# Mutating a nanobody against a conserved bacterial cytosolic protein

The starting design was a nanobody that sat with all three CDR loops against a helical face of its target, a conserved cytosolic protein from bacteria.

Target: MIYDNLKAMVFELQKSGDTFKLGVLRYFISQVQNKEIELRAQQKPLTDEDVFKVIRKQVKNRKEAAELFEKGGRADLVEKEKKELVVYEEFAKMFPFELEQPVNFPPQNKK

Starting nanobody: EVQLVESGGGLVQPGRSLTLSCAASGFELFLFVMGWYRQAPGKQRELVAAIDGDRTKYIDSVRGRFTISRDNAKNSIYLQMNSLRPEDTALYYCARGFNFDFSDSDYTYWGQGTQVTVSS

In silico complex, binder last:
């Protein structure tokens, strides 16, 4: 799985001392584990597509958080969210899927 | 299912030693920051020690007395506690986290705890 390559990055980031990216990667791995537990309850294996759906959710969450912090005047937190977003976009490039492929993107903007 | 199971607590006299163990299941513990927390009666839980790869950190009150270590083959971490004092009395928790900086609530999985009581 491409996901195994992502997990292997933990060692590389530990050696390089990139603690910010390492923290993002570890949080991401934790979210993938939550997804795996959910899939196992449905008796389904984890796939690289499932992992990519977690990436897509994190990208969305970072964008929404940055917008919220901007409205709240917290430029420091906006900068952090944007830095995390860049890291998730880098993870996404390892997969043969596209970030801008929401099937019927959530109707939160349809009132 | 992520699980952390602590063991090795007990009642000991001041100046004695204990080794706490934490067995991890459902994940490979080397992928994360691992730590020991403690909570004394009526006090907030505090980080005691953390390990991330080859790096370790300790709070000042235990530095030089406690040693955190890791065994990847057993998927376990340990806390060697030497020269125990009554103020070390607490419920000790194993925790999994994302960042090595001690700065916040980055630890999201916790064990049930193991009691350490240091008394005459």
């Amino acid at each position: 799985m491409i996901y195994d390559n992502l997990k292997a990055m933990v060692f590389e980031l530990q050696k390089s001392g990139d603690t910010f990216k390492l923290g993002v990667l570890r949080y991401f791995i934790s979210q993938v584990q939550n997804k795996e537990i959910e899939l196992r309850a449905q008796q389904k294996p984890l796939t690289d597509e499932d992992v990519f759906k977690v990436i897509r959710k994190q990208v969305k969450n970072r964008k929404e958080a940055a917008e919220l912090f901007e409205k709240g005047g917290r430029a420091d937190l906006v900068e952090k969210e944007k830095k995390e977003l860049v890291v998730y976009e880098e993870f996404a490039k390892m997969f043969p899927f596209e970030l801008e492929q929401p099937v019927n993107f959530p109707p939160q903007n349809k009132k | 299912e992520v699980q952390l199971v602590e063991s090795g607590g007990g009642l000991v006299q001041p100046g004695r030693s204990l080794t706490l163990s934490c067995a991890a299941s459902g994940f490979e513990l080397f992928l994360f920051v691992m730590g020991w927390y403690r909570q004394a009666p009526g006090k907030q839980r505090e980080l005691v020690a953390a390990i991330d790869g080859d790096r370790t950190k300790y709070i000042d009150s235990v530095r030089g007395r406690f040693t955190i270590s890791r065994d990847n083959a057993k998927n376990s971490i340990y806390l060697q506690m030497n020269s125990l004092r009554p103020e070390d009395t607490a419920l000790y928790y194993c925790a999994r986290g994302f960042n090595f900086d001690f700065s916040d609530s980055d630890y999201t999985y916790w064990g049930q705890g193991t009691q350490v009581t240091v008394s005459s």

Numbering is sequential along each chain, not by an antibody scheme. In CDR1, Phe30, Leu31 and Phe32 covered target Lys7, Val10, Phe11, Arg26 and Ile29. In CDR2, Asp52 paired with target Arg26. CDR3 laid Phe98 against target Arg26, Tyr27 and Ser30, while its Arg96 and Tyr109 supplied hydrogen bonds.

Every structure and outcome here came from computation, not from experiment. Each design was made from, and compared with, the best one so far, called the template.

## Phe32→His

The binder was changed by Phe32→His, and predicted binding was impaired. Phenylalanine had rested on target Arg26 and Ile29. The smaller, more polar histidine may have covered them less well, but this design could not be placed reliably.

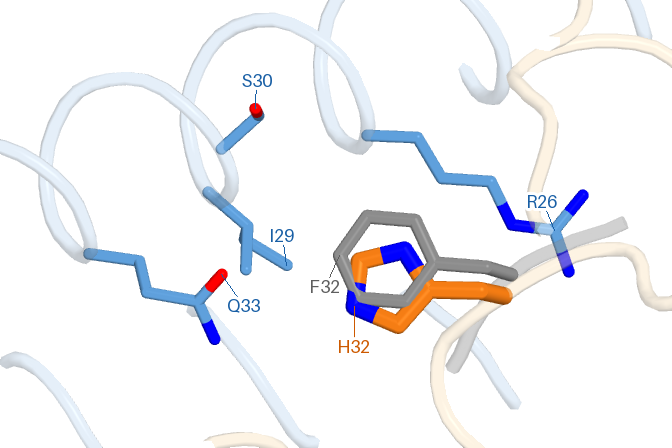
Phe32→His, with the old side chain gray, the new one orange, and target Arg26, Ile29, Ser30 and Gln33 blue. Here and below, any dashes link polar atoms that lie close in one sampled model; the text goes by what most predictions agree on, which may be fewer bonds.

## Phe32→Tyr

The Phe32→Tyr design was assessed next, and its modelled binding was weaker than the template's. Tyrosine traded packing on target Arg26 and Ile29 for a hydrogen bond to Gln33, apparently a poor exchange. Binder Arg96 also lost its bond to target Ser30.

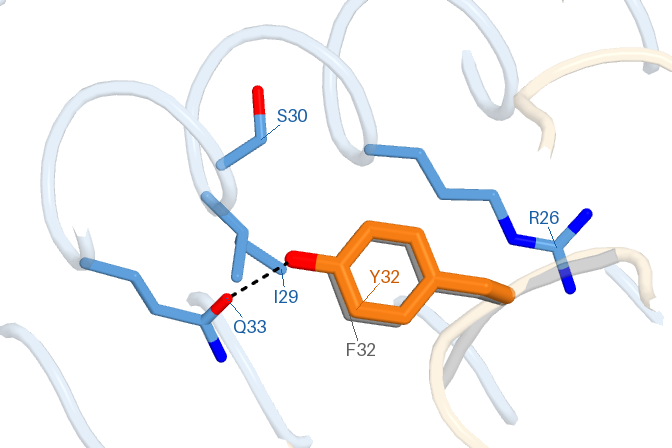
Phe32→Tyr beside target Arg26, Ile29, Ser30 and Gln33.

## Asp52→Tyr

Compared with the template, Asp52→Tyr produced far looser predicted binding. Aspartate had hydrogen-bonded to target Gln14 and formed a salt bridge with Arg26, which a neutral ring cannot replace. No dependable pose emerged.

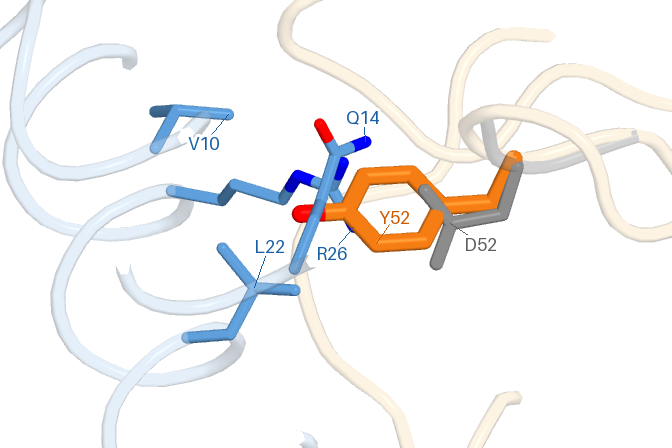
Asp52→Tyr laid onto the earlier pose, near target Gln14 and Arg26.

## Gly53→Leu

With Gly53→Leu, the target was expected to be held more tightly. Glycine had only grazed target Gln14, whereas leucine packed against both Phe11 and Gln14, probably burying more nonpolar surface. Target Gln14 also gained a hydrogen bond with binder Asp54, and its bond with Asp52 switched to a backbone one. This design became the template.

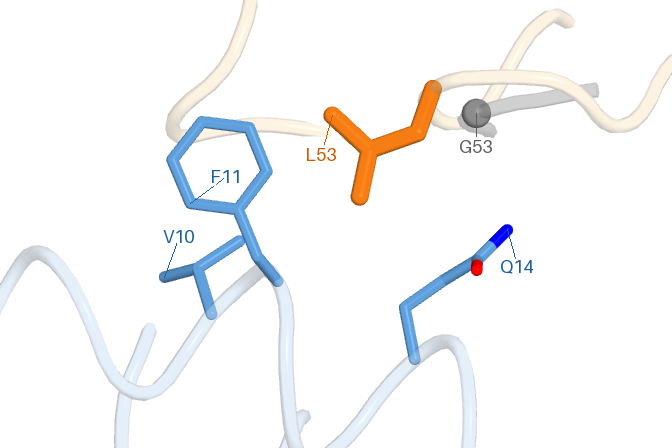
Gly53→Leu beside target Val10, Phe11 and Gln14.

## Leu53→Gln

What followed from Leu53→Gln was a large loss of predicted binding. Leucine's packing on target Phe11 and Gln14 gave way to an uncertain pose. A polar amide was presumably a poor partner for the target's phenyl ring.

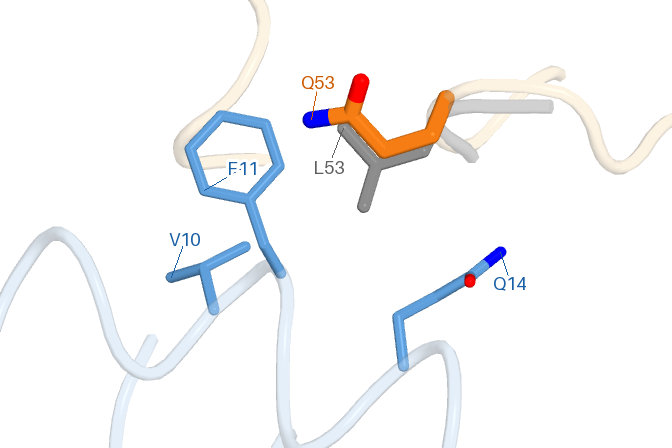
Leu53→Gln laid onto the earlier pose, with target Val10, Phe11 and Gln14.

## Val33→Asp

For the Val33→Asp design, computed binding was much weaker than the template's. Valine had just brushed target Arg26, and the mutant found no convincing placement. Despite the nearby positive charge, aspartate may have been too costly to strip of water.

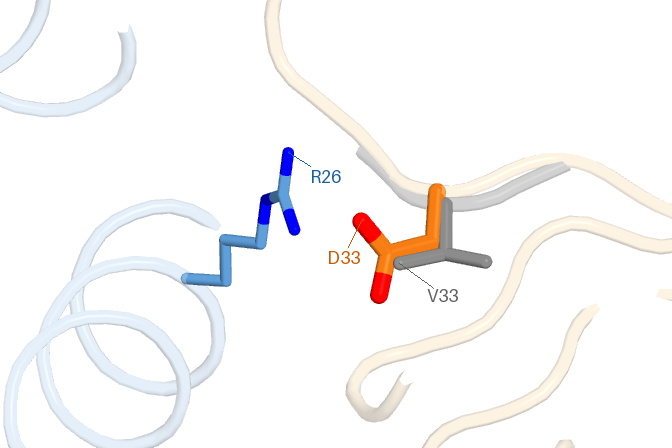
Val33→Asp laid onto the earlier pose, with target Arg26.

## Met34→Ser

Met34→Ser produced tighter predicted binding than the template. Neither residue kept steady contact with the target, so the effect was probably indirect, perhaps through a shift in the loops. Binder Phe98 gained a backbone hydrogen bond to target Arg26, and binder Tyr107 settled against target Tyr27.

Meanwhile, binder Glu1 lost its salt bridge to target Arg40, and binder Arg96 its hydrogen bonds to target Ser30 and Gln33. Ser34 was carried forward with Leu53.

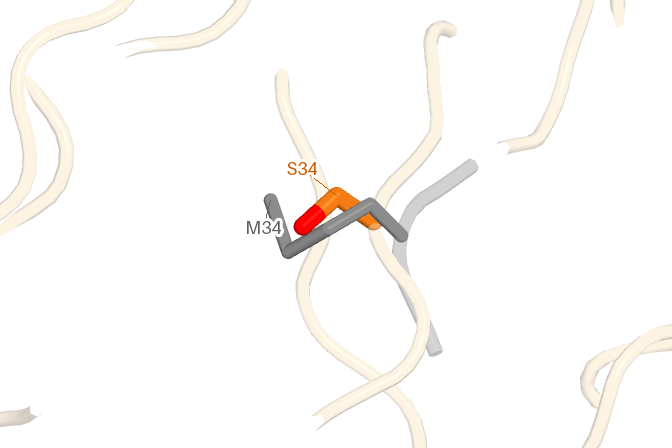
Met34→Ser, with no target residue close enough to draw.

## Phe98→Trp

With Phe98→Trp, the modelled hold on the target was far weaker. Tryptophan still lay against target Arg26 and Tyr27, but lost the Ser30 contact and the backbone bond to Arg26, suggesting that the larger ring fitted poorly. Polar contacts elsewhere were both gained and lost.

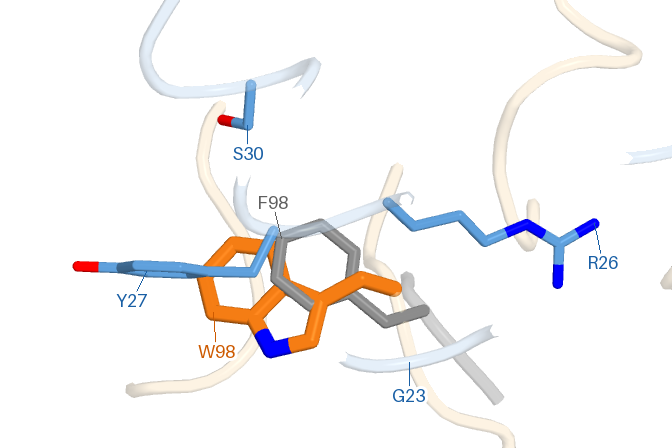
Phe98→Trp among target Gly23, Arg26, Tyr27 and Ser30.

## Leu53→Tyr

The binder was changed by Leu53→Tyr, and predicted binding suffered. Tyrosine met target Phe11 and Gln14 as leucine had, so the local contacts did not explain the drop. Further away, binder Phe32 lost its packing on target Gln33.

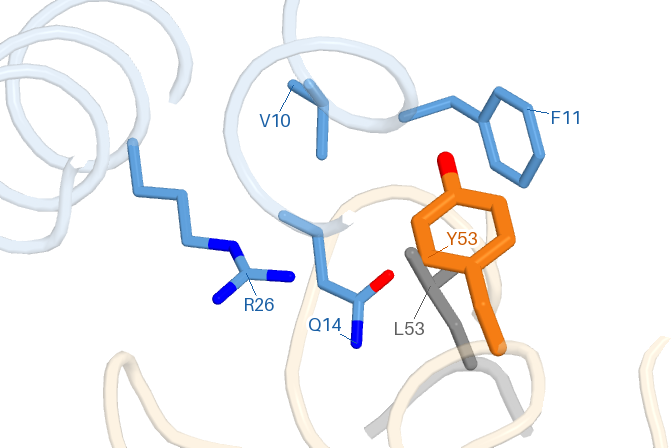
Leu53→Tyr near target Val10, Phe11, Gln14 and Arg26.

## Asp54→Thr

The Asp54→Thr design was computed to bind far more weakly than the template. Aspartate by now only skimmed target Gln14, and threonine hydrogen-bonded to it. However, binder Asp52 lost its salt bridge with target Arg26, and binder Phe30 came off target Phe11. Those losses probably outweighed the new bond.

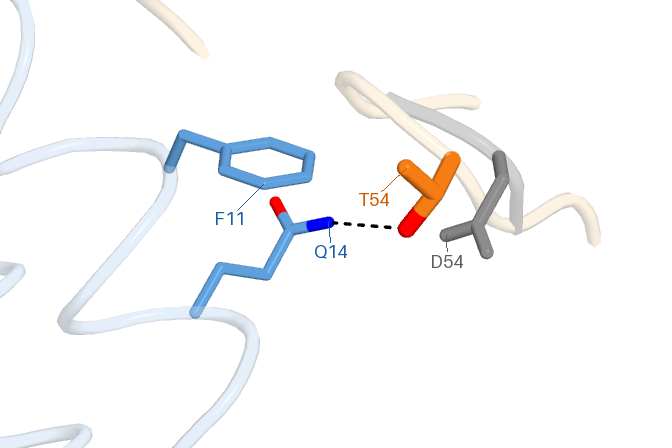
Asp54→Thr beside target Phe11 and Gln14.

## Phe32→Ser

Against the template, Phe32→Ser produced much looser predicted binding. The ring had spanned target Arg26, Ile29, Ser30 and Gln33. Serine was likely too small and polar to fill that space, and the design had no trustworthy pose.

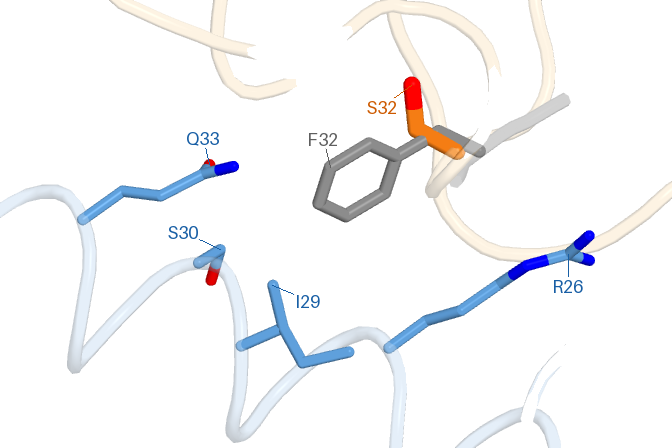
Phe32→Ser with target Arg26, Ile29, Ser30 and Gln33.

## Tyr107→Val

With Tyr107→Val, the target was expected to be held more weakly. Tyrosine had leaned on target Tyr27, while valine, seemingly too short, made no lasting contact. Hydrogen bonds from binder Asp52 and Arg55 to target Gln14 also disappeared.

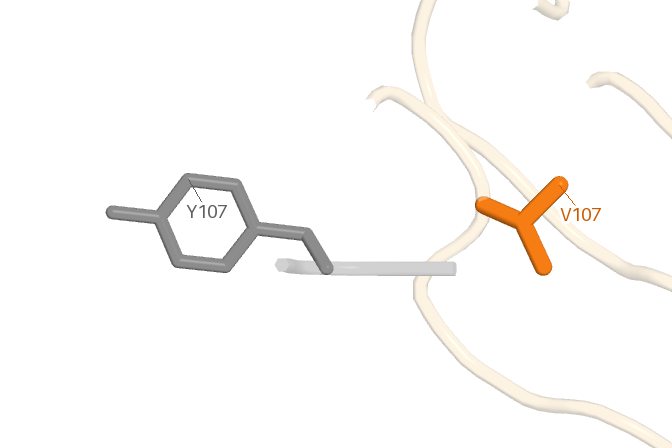
Tyr107→Val, with the old binder laid onto the new pose and no target residue near enough to draw.

## Leu31→Trp

What followed from Leu31→Trp was enhanced predicted binding. Tryptophan kept leucine's contacts with target Lys7 and Val10 and its backbone bond to Arg26, and also reached Phe11 and Ile29. The broad indole plausibly covered more of this largely nonpolar patch.

Binder Leu53 now touched target Val10, and binder Glu28 exchanged a salt bridge with target Lys7 for a backbone bond to Gln33. Binder Phe98 left target Ser30. Trp31 joined the template.

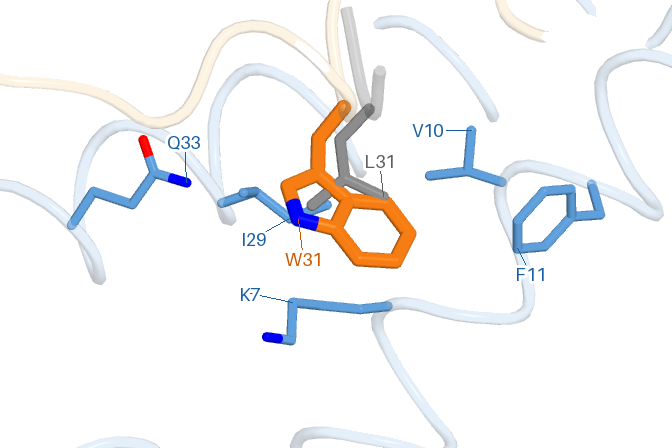
Leu31→Trp among target Lys7, Val10, Phe11, Ile29 and Gln33.

## Phe32→Arg

Modelled binding of the Phe32→Arg design was far weaker than the template's. The mutation removed the ring lying on target Arg26, Ile29, Ser30 and Gln33, and left the pose unresolved. Repulsion from target Arg26 may have added to the cost.

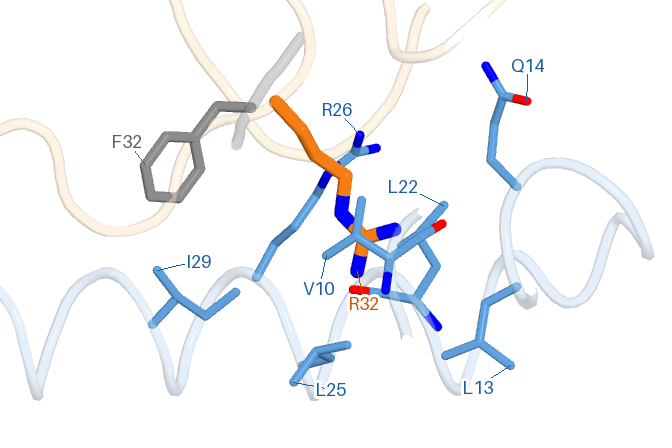
Phe32→Arg laid onto the earlier pose, with target residues including Leu22, Arg26 and Ile29.

## Phe32→Asp

Phe32→Asp produced far looser computed binding than the template. Phenylalanine's broad packing shrank to a glancing contact with target Arg26, and binder Glu28 lost its bond to target Gln33. Since both charges fared badly, the site appeared to need the nonpolar ring.

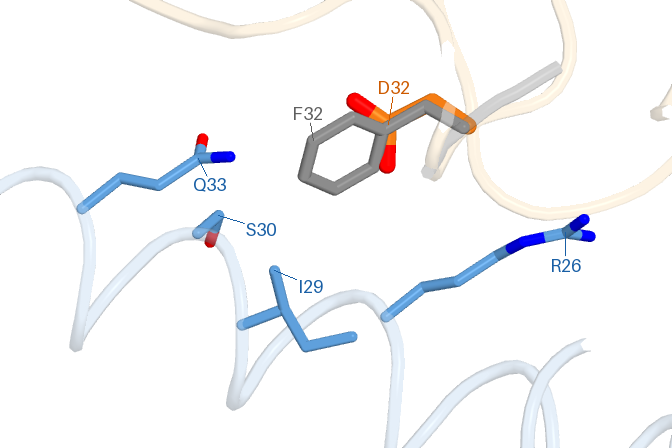
Phe32→Asp with target Arg26, Ile29, Ser30 and Gln33.

## Phe98→Asn

With Phe98→Asn, the predicted grip on the target was much weaker. Asparagine preserved the packing and backbone bond at target Arg26 but gave up Gly23 and Tyr27. Together with the tryptophan result, this suggested a site sized for phenylalanine.

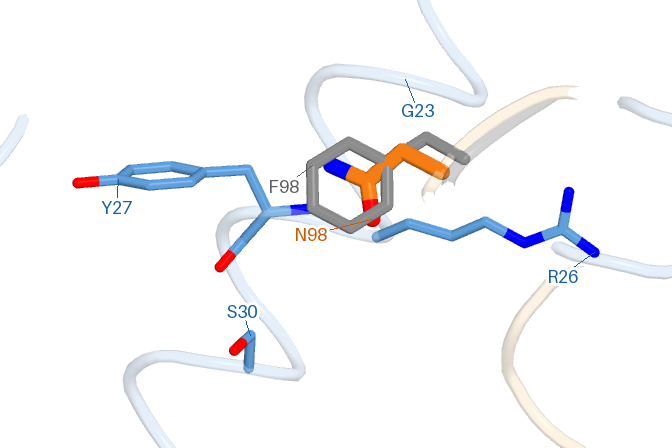
Phe98→Asn among target Gly23, Arg26, Tyr27 and Ser30.

## Val33→Asn

The binder was changed by Val33→Asn, and modelled binding declined. Both residues scarcely reached target Arg26, but binder Trp31 lost contact with target Ile29. As aspartate had also done poorly, nonpolar valine may have helped support the loop.

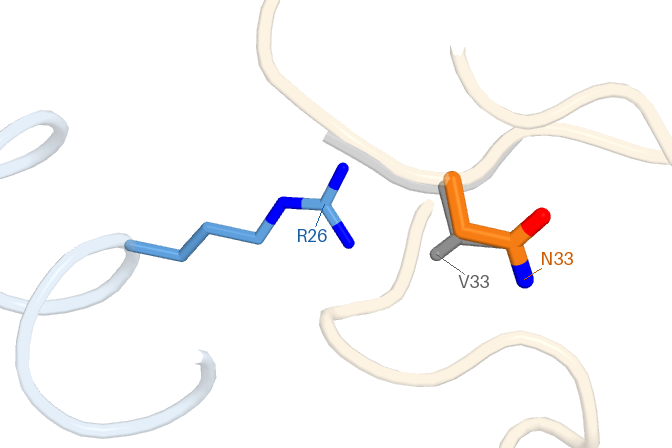
Val33→Asn near target Arg26.

## Leu31→Trp, Met34→Ser and Gly53→Leu together

The best design carried these three mutations. Its interface was confidently modelled, and its predicted binding was far better than the starting design's.

Final nanobody: EVQLVESGGGLVQPGRSLTLSCAASGFELFWFVSGWYRQAPGKQRELVAAIDLDRTKYIDSVRGRFTISRDNAKNSIYLQMNSLRPEDTALYYCARGFNFDFSDSDYTYWGQGTQVTVSS

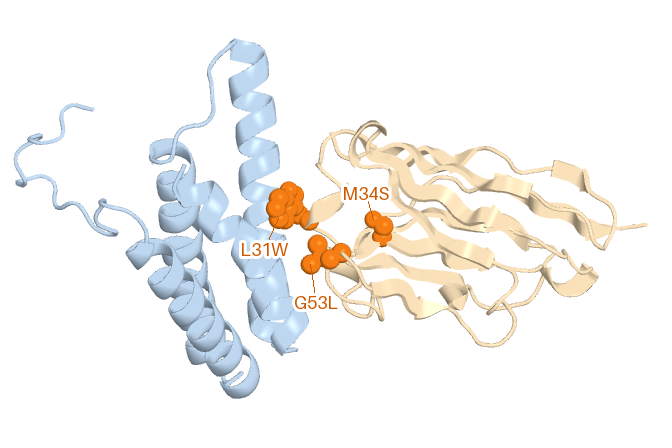
The final complex, with the target pale blue, the binder pale orange and the side chains that differ from the start as orange spheres.

## What this target wants

The predictions favored nonpolar coverage of target Val10, Phe11 and Ile29, provided by the binder's Phe30, a broad tryptophan at 31, phenylalanine at 32 and leucine at 53. Phe32 beat every replacement tried, even tyrosine, and Leu53 beat glycine, glutamine and tyrosine.

Around target Arg26, they favored an acidic Asp52 for the salt bridge, packing from binder Phe32 and Phe98, and backbone hydrogen bonds from binder positions 31 and 98. Target Tyr27 was best served by the rings of binder Phe98 and Tyr107. The binder's Val33, Ser34 and Asp54 were preferred despite little or no direct contact.

The predictions argued against polar or charged substitutes at the packing positions, a larger ring at 98, and gaining a hydrogen bond at the expense of packing or the salt bridge to target Arg26.